Target, a type II toxin-antitoxin system RelE/ParE family toxin from Flavobacteriaceae: MEYQIQVAKEAEKDLSIAICHYKISGLEREFIEDFLYQISYLKSNPHLFQIRYRNVRKLHFNVFNYSIHYLIKGNIVYILRILSHRQEYLNKPNALKK

Starting nanobody, numbered sequentially along its chain: QVQLQESGGGLVQPGGSLRLSCSASGSNPDFKLMGWYRQALGKQRELVANIVSDGYTDYIDSVKGRFTISRDNAKNMVYLQMNSLKPEDTAVYFCNADEFDYKDLLNSPEYWGQGTQVTVSS

Folding the sequences together gives this model.
């Protein structure tokens, strides 16, 4: 079964910011290729990774220190966020920061 | 058909300021990523600054604190405010725009202006 991918507006913003950042060092193509590899993996195997928080699953990039946060409903994979590990820490619930 | 037009270049003394402008026009001028590049005589074109439509910016180290990129999405304009100019900033400055289609990231169309000369004479 091949899943459909839908990218949330917040994830589109995350992606554009990351690409803008990596253009400065000339790594934007490699970043895009890592992202597209992960998307292709999610189309076939979205259930492989454990639920981390409130039905949200996480898939790490191969090369870059980023992760895709997503959920599955029916045959659709919803890409919610694309965050660096620093951005993930800043988005943790305050209870976990105590 | 997309067209980019730069303006605001010129001759300035060291320590001076210039403000470059770039207008984007055409059948679909909603660009997610825009930027400024420069090319000095005999050198390769280098990225100077870029900006995302939601306001995120980034710069090369040699211009941080001196240059500011901004955009006006309603007017389809991008600007580069250049302060504390140095002779090494002398170059032709090019406006760049990328449609940035997340559905086809590796094949998104990219557009360039004709360039505007900035000369900082010592």
């Amino acid at each position: 079964m091949e899943y459909q991918i839908q990218v949330a507006k917040e994830a589109e913003k995350d992606l554009s910011i990351a690409i803008c950042h990596y253009k400065i060092s000339g790594l934007e193509r490699e970043f895009i290729e890592d992202f597209l590899y992960q998307i292709s993996y999610l189309k076939s195997n979205p259930h492989l990774f454990q639920i981390r928080y409130r039905n949200v699953r996480k898939l790490h990039f191969n090369v870059f220190n980023y992760s895709i946060h997503y959920l599955i409903k029916g045959n659709i994979v919803y890409i919610l966020r694309i965050l660096s590990h620093r951005q993930e820490y800043l988005n943790k619930p305050n209870a976990l920061k105590k | 058909q997309v067209q980019l037009q730069e303006s605001g270049g010129g001759l300035v003394q060291p320590g001076g300021s210039l403000r470059l402008s770039c207008s984007a026009s055409g059948s679909n001028p909603d660009f997610k990523l825009m930027g400024w590049y420069r090319q000095a005589l005999g050198k390769q074109r280098e990225l100077v600054a870029n900006i995302v439509s939601d306001g995120y910016t980034d710069y090369i180290d040699s211009v941080k604190g001196r240059f500011t990129i901004s955009r006006d999405n309603a007017k389809n304009m991008v600007y580069l405010q250049m302060n504390s100019l140095k002779p090494e900033d002398t170059a032709v400055y090019f406006c760049n725009a990328d449609e940035f289609d997340y559905k086809d990231l590796l094949n998104s169309p990219e557009y360039w202006g004709q360039g505007t000369q900035v000369t900082v004479s010592s």

All structures and effects described here come from computational prediction, not from measurement.

## Design 1

Problem: What happens when the binder receives both Ser53→Lys in CDR2 and Phe100→Val in CDR3?

Solution: The predicted effect is positive, and both substitutions are kept. Position 53 has no lasting target contact either way. Phe100 rests against the target's Leu15, Ser16 and Ile19, whereas valine only grazes the last two. The binder's Val52 gains target Ile17 and its Leu105 gains Leu15, while its Leu106 loses Glu33. Neither substitution can be credited alone.

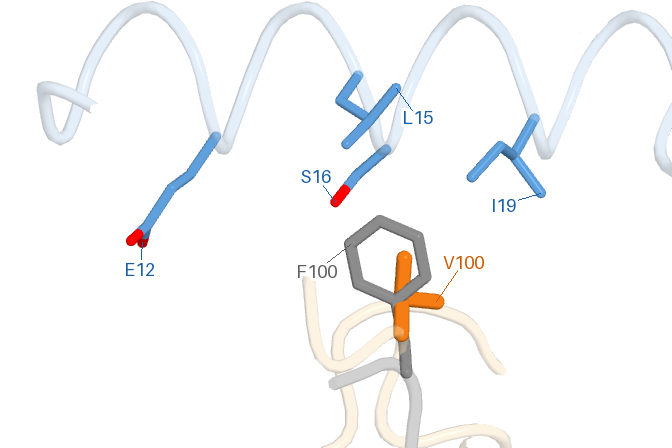
Phe100→Val near Leu15, Ser16 and Ile19, with the old side chain gray, the new one orange and target residues blue. Here and below, any dashes link polar atoms that lie close in one sampled model; a bond that most other predictions lack is treated as absent in the text.

## Design 2

Problem: How does Ile51→Tyr in CDR2 compare with the best design so far?

Solution: It is expected to be a much weaker binder. Ile51 only brushes the target's Cys20, and with tyrosine no reliable complex is predicted. So light a contact explains little; the ring may disturb the nanobody's own packing.

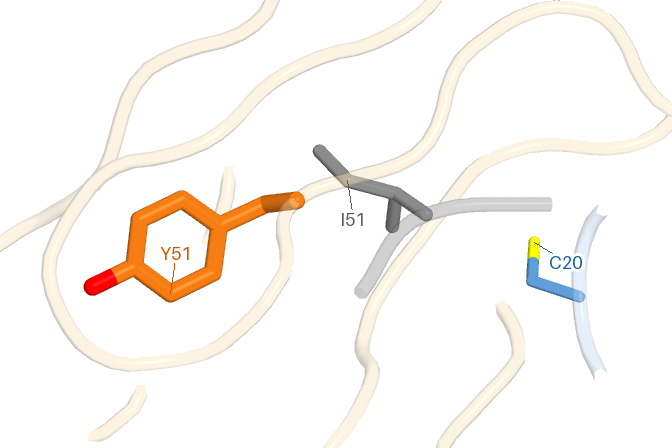
Ile51→Tyr beside target Cys20.

## Design 3

Problem: What does Asp54→Met do in CDR2?

Solution: It is predicted to be tolerated, without a gain, so aspartate stays. Both side chains lie against the target's Lys13, suggesting that a negative charge is dispensable here.

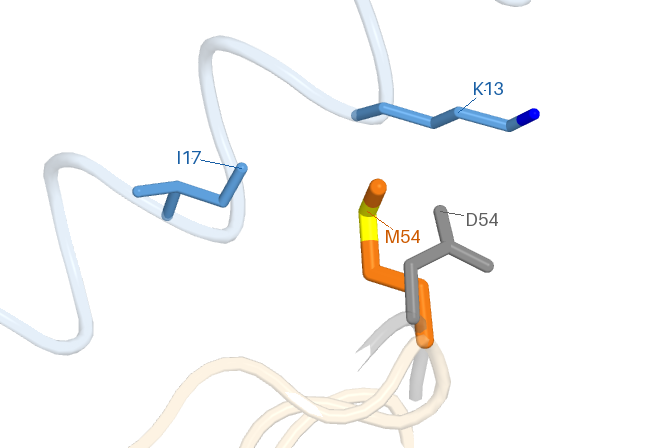
Asp54→Met with target Lys13 and Ile17.

## Design 4

Problem: How does the binder respond to Tyr56→Ser in CDR2?

Solution: The predicted effect is negative, and tyrosine remains. Its ring covers the target's Ile17 and Cys20, which serine scarcely reaches. This nonpolar patch on the helix probably needs a broader side chain.

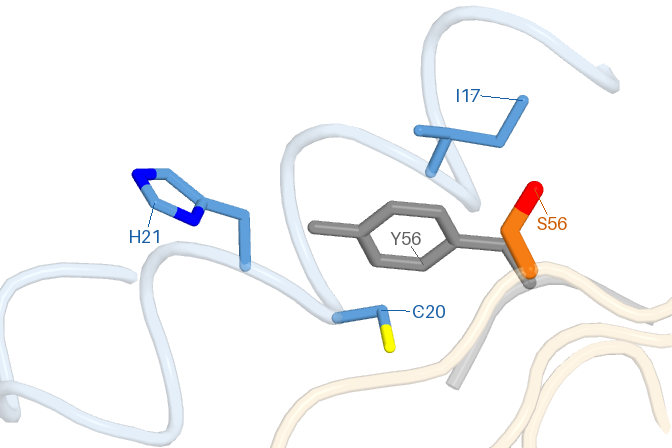
Tyr56→Ser with target Ile17, Cys20 and His21.

## Design 5

Problem: What follows from Asp58→Tyr in CDR2?

Solution: The substitution is predicted to be severely damaging. Asp58 hydrogen-bonds to the target's His21 and sits against Ile24, while the tyrosine design has no dependable placement. A bulky, neutral ring is probably a poor replacement for the short carboxylate.

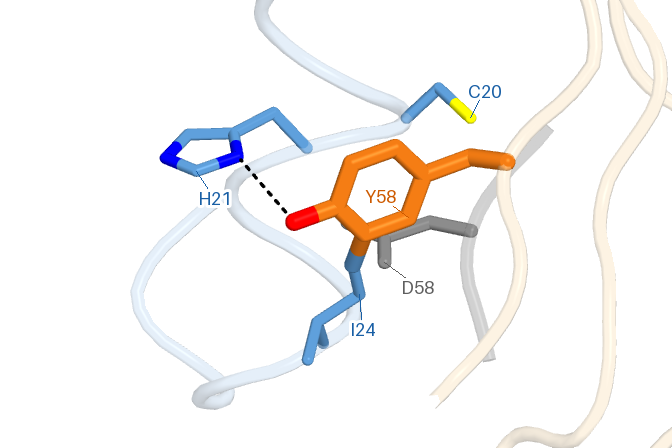
Asp58→Tyr with target Cys20, His21 and Ile24.

## Design 6

Problem: What is the effect of Tyr56→Phe in CDR2?

Solution: The predicted effect is neutral, so the best design so far stands. Phenylalanine covers the target's Ile17 and Cys20 as tyrosine does. Taken with the serine result, this suggests that the ring matters more than its hydroxyl.

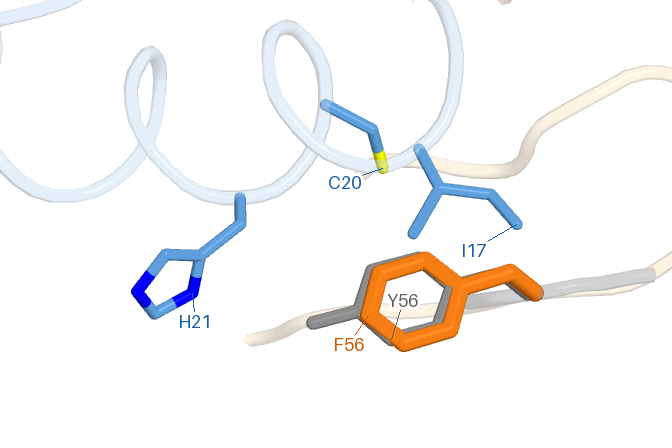
Tyr56→Phe with target Ile17, Cys20 and His21.

## Design 7

Problem: How does Lys32→Pro in CDR1 fare?

Solution: This design is expected to be a stronger binder and becomes the best design so far. Both residues merely skim the target's Ser16, so contacts do not explain the gain. Proline restricts the backbone and may steady the loop.

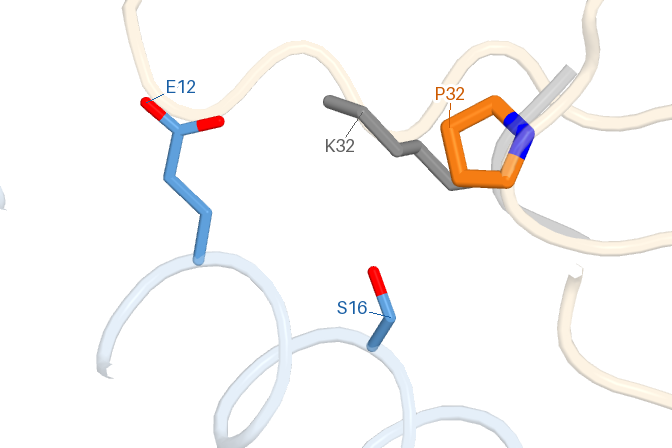
Lys32→Pro near target Glu12 and Ser16.

## Design 8

Problem: What comes of pairing Asp58→Thr in CDR2 with Asn96→Gln in CDR3?

Solution: The pair is predicted to be damaging, and neither is kept. Thr58 touches the target's Cys20 and Ile24 but lacks the hydrogen bond to His21. Position 96 stays at the fringe of target Lys23. The binder also loses Asn50's hydrogen bond to the Cys20 backbone, Ile60's contact with Ile24 and Glu110's salt bridge to Lys23. The polar losses plausibly matter, though either substitution could be responsible.

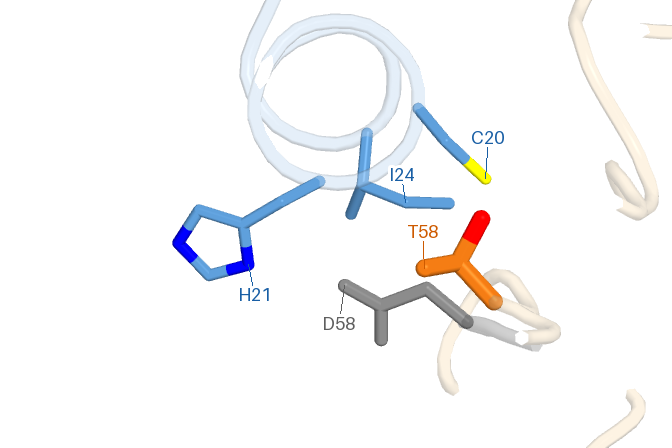
Asp58→Thr with target Cys20, His21 and Ile24.

## Design 9

Problem: What does Tyr102→Trp change in CDR3?

Solution: It is predicted to be tolerated, with no advantage, and tyrosine stays. Tryptophan retains the contacts with the target's strand residue Val7 and helix residue Glu12, and adds Ile5. There seems to be room for a larger ring but no reward for it.

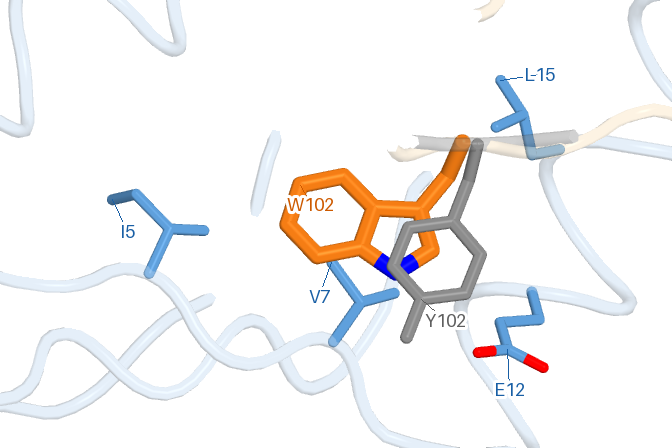
Tyr102→Trp with target Ile5, Val7, Glu12 and Leu15.

## Design 10

Problem: How does Val52→Leu in CDR2 affect the design?

Solution: A weaker binder is expected, so valine is retained. Both side chains meet the target's Ser16, Ile17 and Cys20, and the binder's Leu106 even regains Glu33. The contacts show no loss, but leucine may be too large to sit comfortably against the helix.

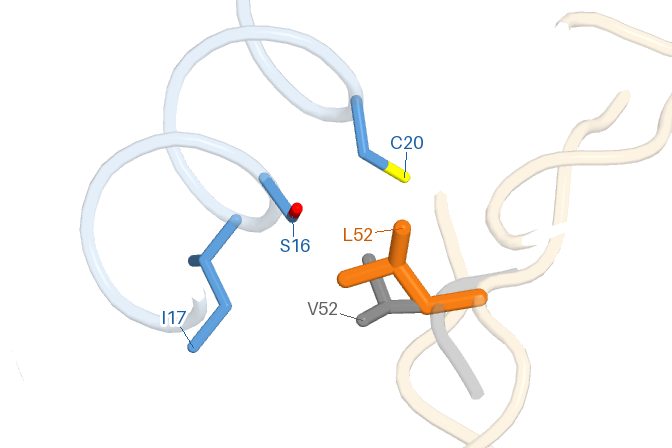
Val52→Leu with target Ser16, Ile17 and Cys20.

## Design 11

Problem: What is the outcome of Asp98→Gln in CDR3?

Solution: The predicted effect is negligible, and aspartate remains. Its salt bridge to the target's Lys23 becomes a hydrogen bond. A neutral polar partner apparently suffices, perhaps because the binder's Glu110 also pairs with that lysine.

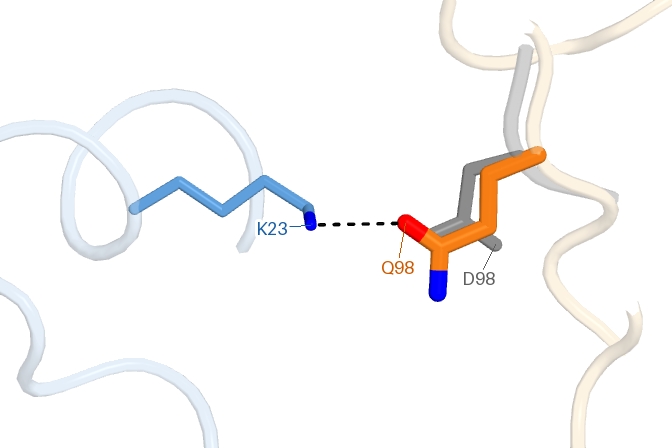
Asp98→Gln beside target Lys23.

## Design 12

Problem: How does Val52→Thr in CDR2 affect the design?

Solution: It is predicted to be advantageous and is carried forward. Threonine touches the same target residues, Ser16, Ile17 and Cys20. It has nearly valine's shape, with a hydroxyl replacing one methyl. That polarity may suit the neighborhood of Ser16, although no new hydrogen bond appears.

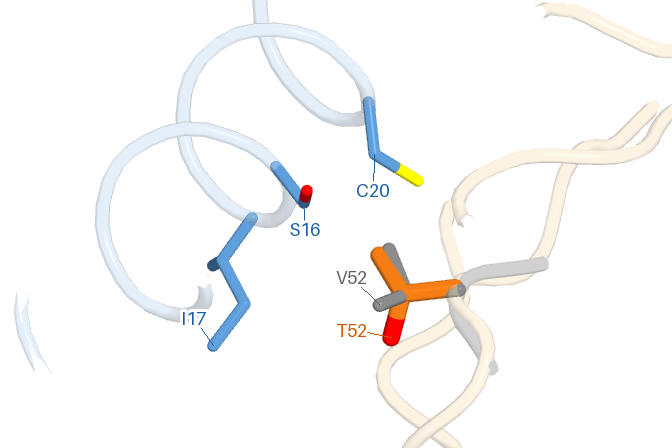
Val52→Thr with target Ser16, Ile17 and Cys20.

## Design 13

Problem: What happens with Leu105→Phe in CDR3?

Solution: The predicted effect is strongly negative, so leucine stays. It nestles among the target's Leu15, Ile32 and Phe35, whereas phenylalanine reaches only Ile32. The binder's Leu106 also loses Arg29, Ile32 and Leu36, and a new hydrogen bond from its Tyr102 to Glu12 does not compensate. The rigid ring probably fits this hydrophobic site badly and displaces the loop.

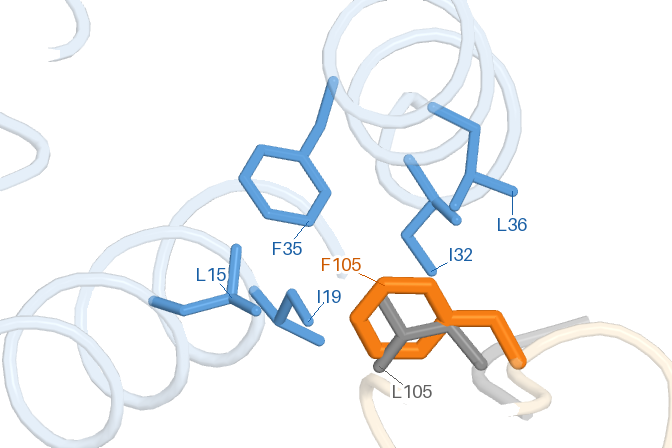
Leu105→Phe with target Leu15, Ile19, Ile32, Phe35 and Leu36.

## Design 14

Problem: What does Thr52→Arg do in CDR2?

Solution: This design is expected to be a far weaker binder. Threonine lies against the target's Ser16, Ile17 and Cys20, but arginine yields no trustworthy complex. A long, charged side chain probably cannot fit there.

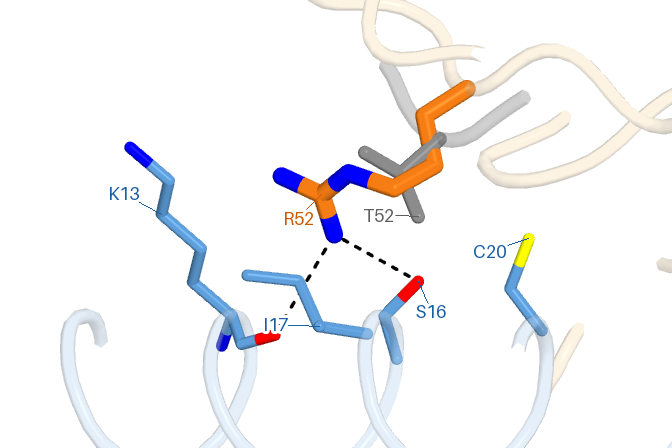
Thr52→Arg with target Lys13, Ser16, Ile17 and Cys20.

## Design 15

Problem: How does Thr52→Ile in CDR2 compare?

Solution: It is predicted to be damaging, and threonine remains. Contacts with the target's Ser16, Ile17 and Cys20 persist, and the binder's Asp54 gains a salt bridge to Lys13, so they do not account for the decline. As with leucine and arginine, extra size is a plausible cause.

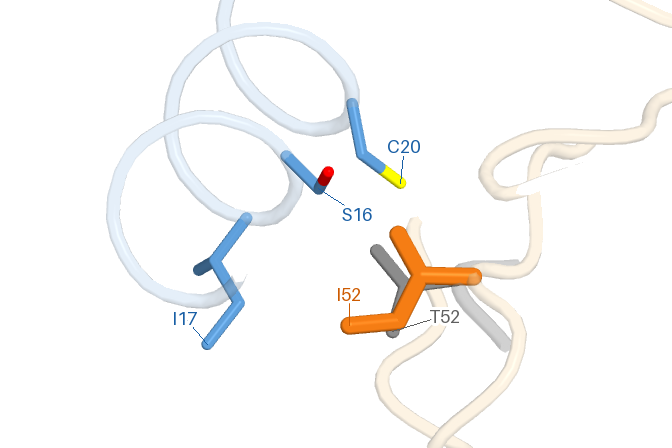
Thr52→Ile with target Ser16, Ile17 and Cys20.

## Design 16

Problem: What follows from Leu106→Glu in CDR3?

Solution: The predicted effect is negative, and leucine is kept. It leans on the target's Arg29, Ile32 and Leu36, while glutamate holds no stable contact. The interface shifts: binder Val100 gains Ile19 and Tyr102 trades Val7 for Leu15 and Phe35, while Thr52 loses Ile17 and Ile60 loses Ile24. Despite Arg29, this surface appears to prefer a hydrophobic partner.

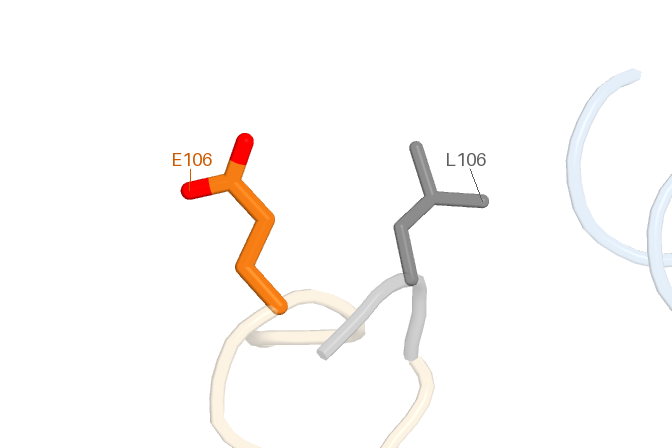
Leu106→Glu, with the earlier binder laid onto the new pose and no target residue near enough to draw.

## Design 17

Problem: What happens when Tyr56→Ser in CDR2 accompanies Leu106→Glu in CDR3?

Solution: A much weaker binder is expected, and neither substitution is kept. Tyr56 covers the target's Ile17, Cys20 and now His21, and Leu106 meets Arg29, Ile32 and Leu36. With both replaced, no reliable complex emerges. Each was unfavorable alone, and their costs probably accumulate.

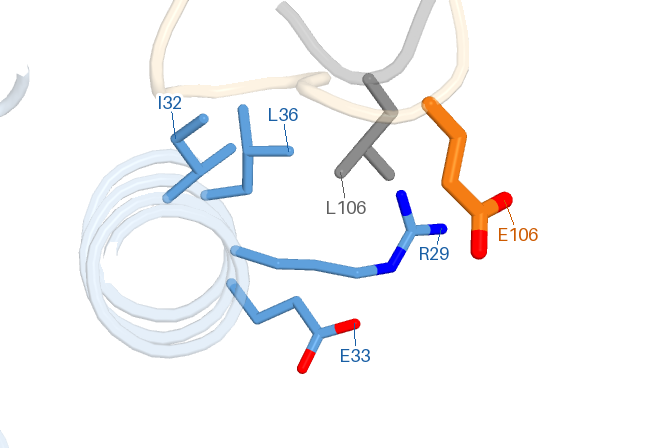
Leu106→Glu, laid onto the earlier design's pose, with target Arg29, Ile32, Glu33 and Leu36.

## Design 18

Problem: What is the effect of Asp58→Asn in CDR2?

Solution: It is predicted to be damaging, so aspartate stays. Asparagine still touches the target's Ile24, but its hydrogen bond goes to the backbone of His21. Since the two side chains are similar in size, the carboxylate itself seems important.

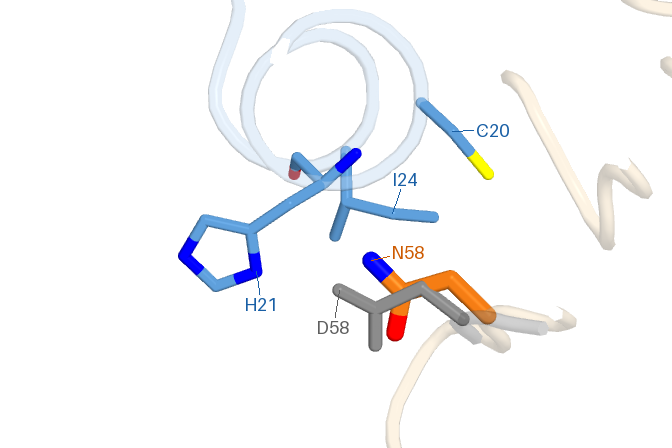
Asp58→Asn with target Cys20, His21 and Ile24.

## What the predictions favor

Design 12 is the best overall, carrying Lys32→Pro, Val52→Thr, Ser53→Lys and Phe100→Val. It is expected to be a much stronger binder than the starting nanobody, though its modelled interface is only moderately certain.

Final sequence: QVQLQESGGGLVQPGGSLRLSCSASGSNPDFPLMGWYRQALGKQRELVANITKDGYTDYIDSVKGRFTISRDNAKNMVYLQMNSLKPEDTAVYFCNADEVDYKDLLNSPEYWGQGTQVTVSS

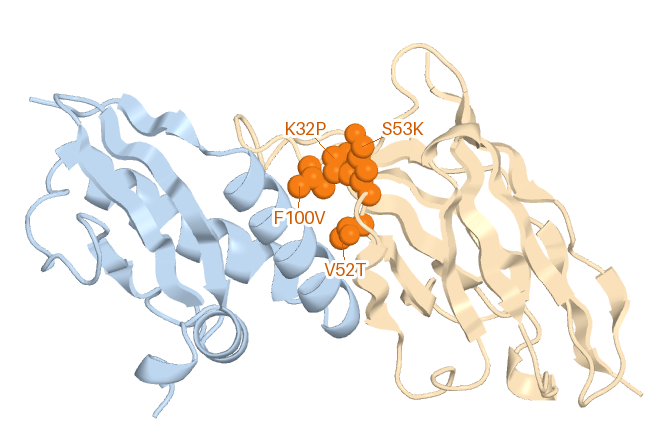
The whole final complex, with the target pale blue, the binder pale orange and side chains that differ from the start as orange spheres.

Along the target helix from Ser16 to Ile24, the predictions favor a small binder residue at 52, preferably threonine, an aromatic ring at 56, and aspartate at 58 to engage His21. Binder Leu33, Leu47, Asn50 and Ile60 also line this helix but are not varied. Target Lys23 pairs with binder Glu110 and with position 98, where aspartate or glutamine serves.

The hydrophobic surface formed by target Leu15, Ile32, Phe35 and Leu36 favors binder leucines at 105 and 106. Proline is preferred to lysine at binder position 32, while 54 accepts methionine and 102 accepts tryptophan.

In the binder, the predictions argue against tyrosine at 51, larger side chains at 52, serine at 56, replacing Asp58, phenylalanine at 105 and glutamate at 106.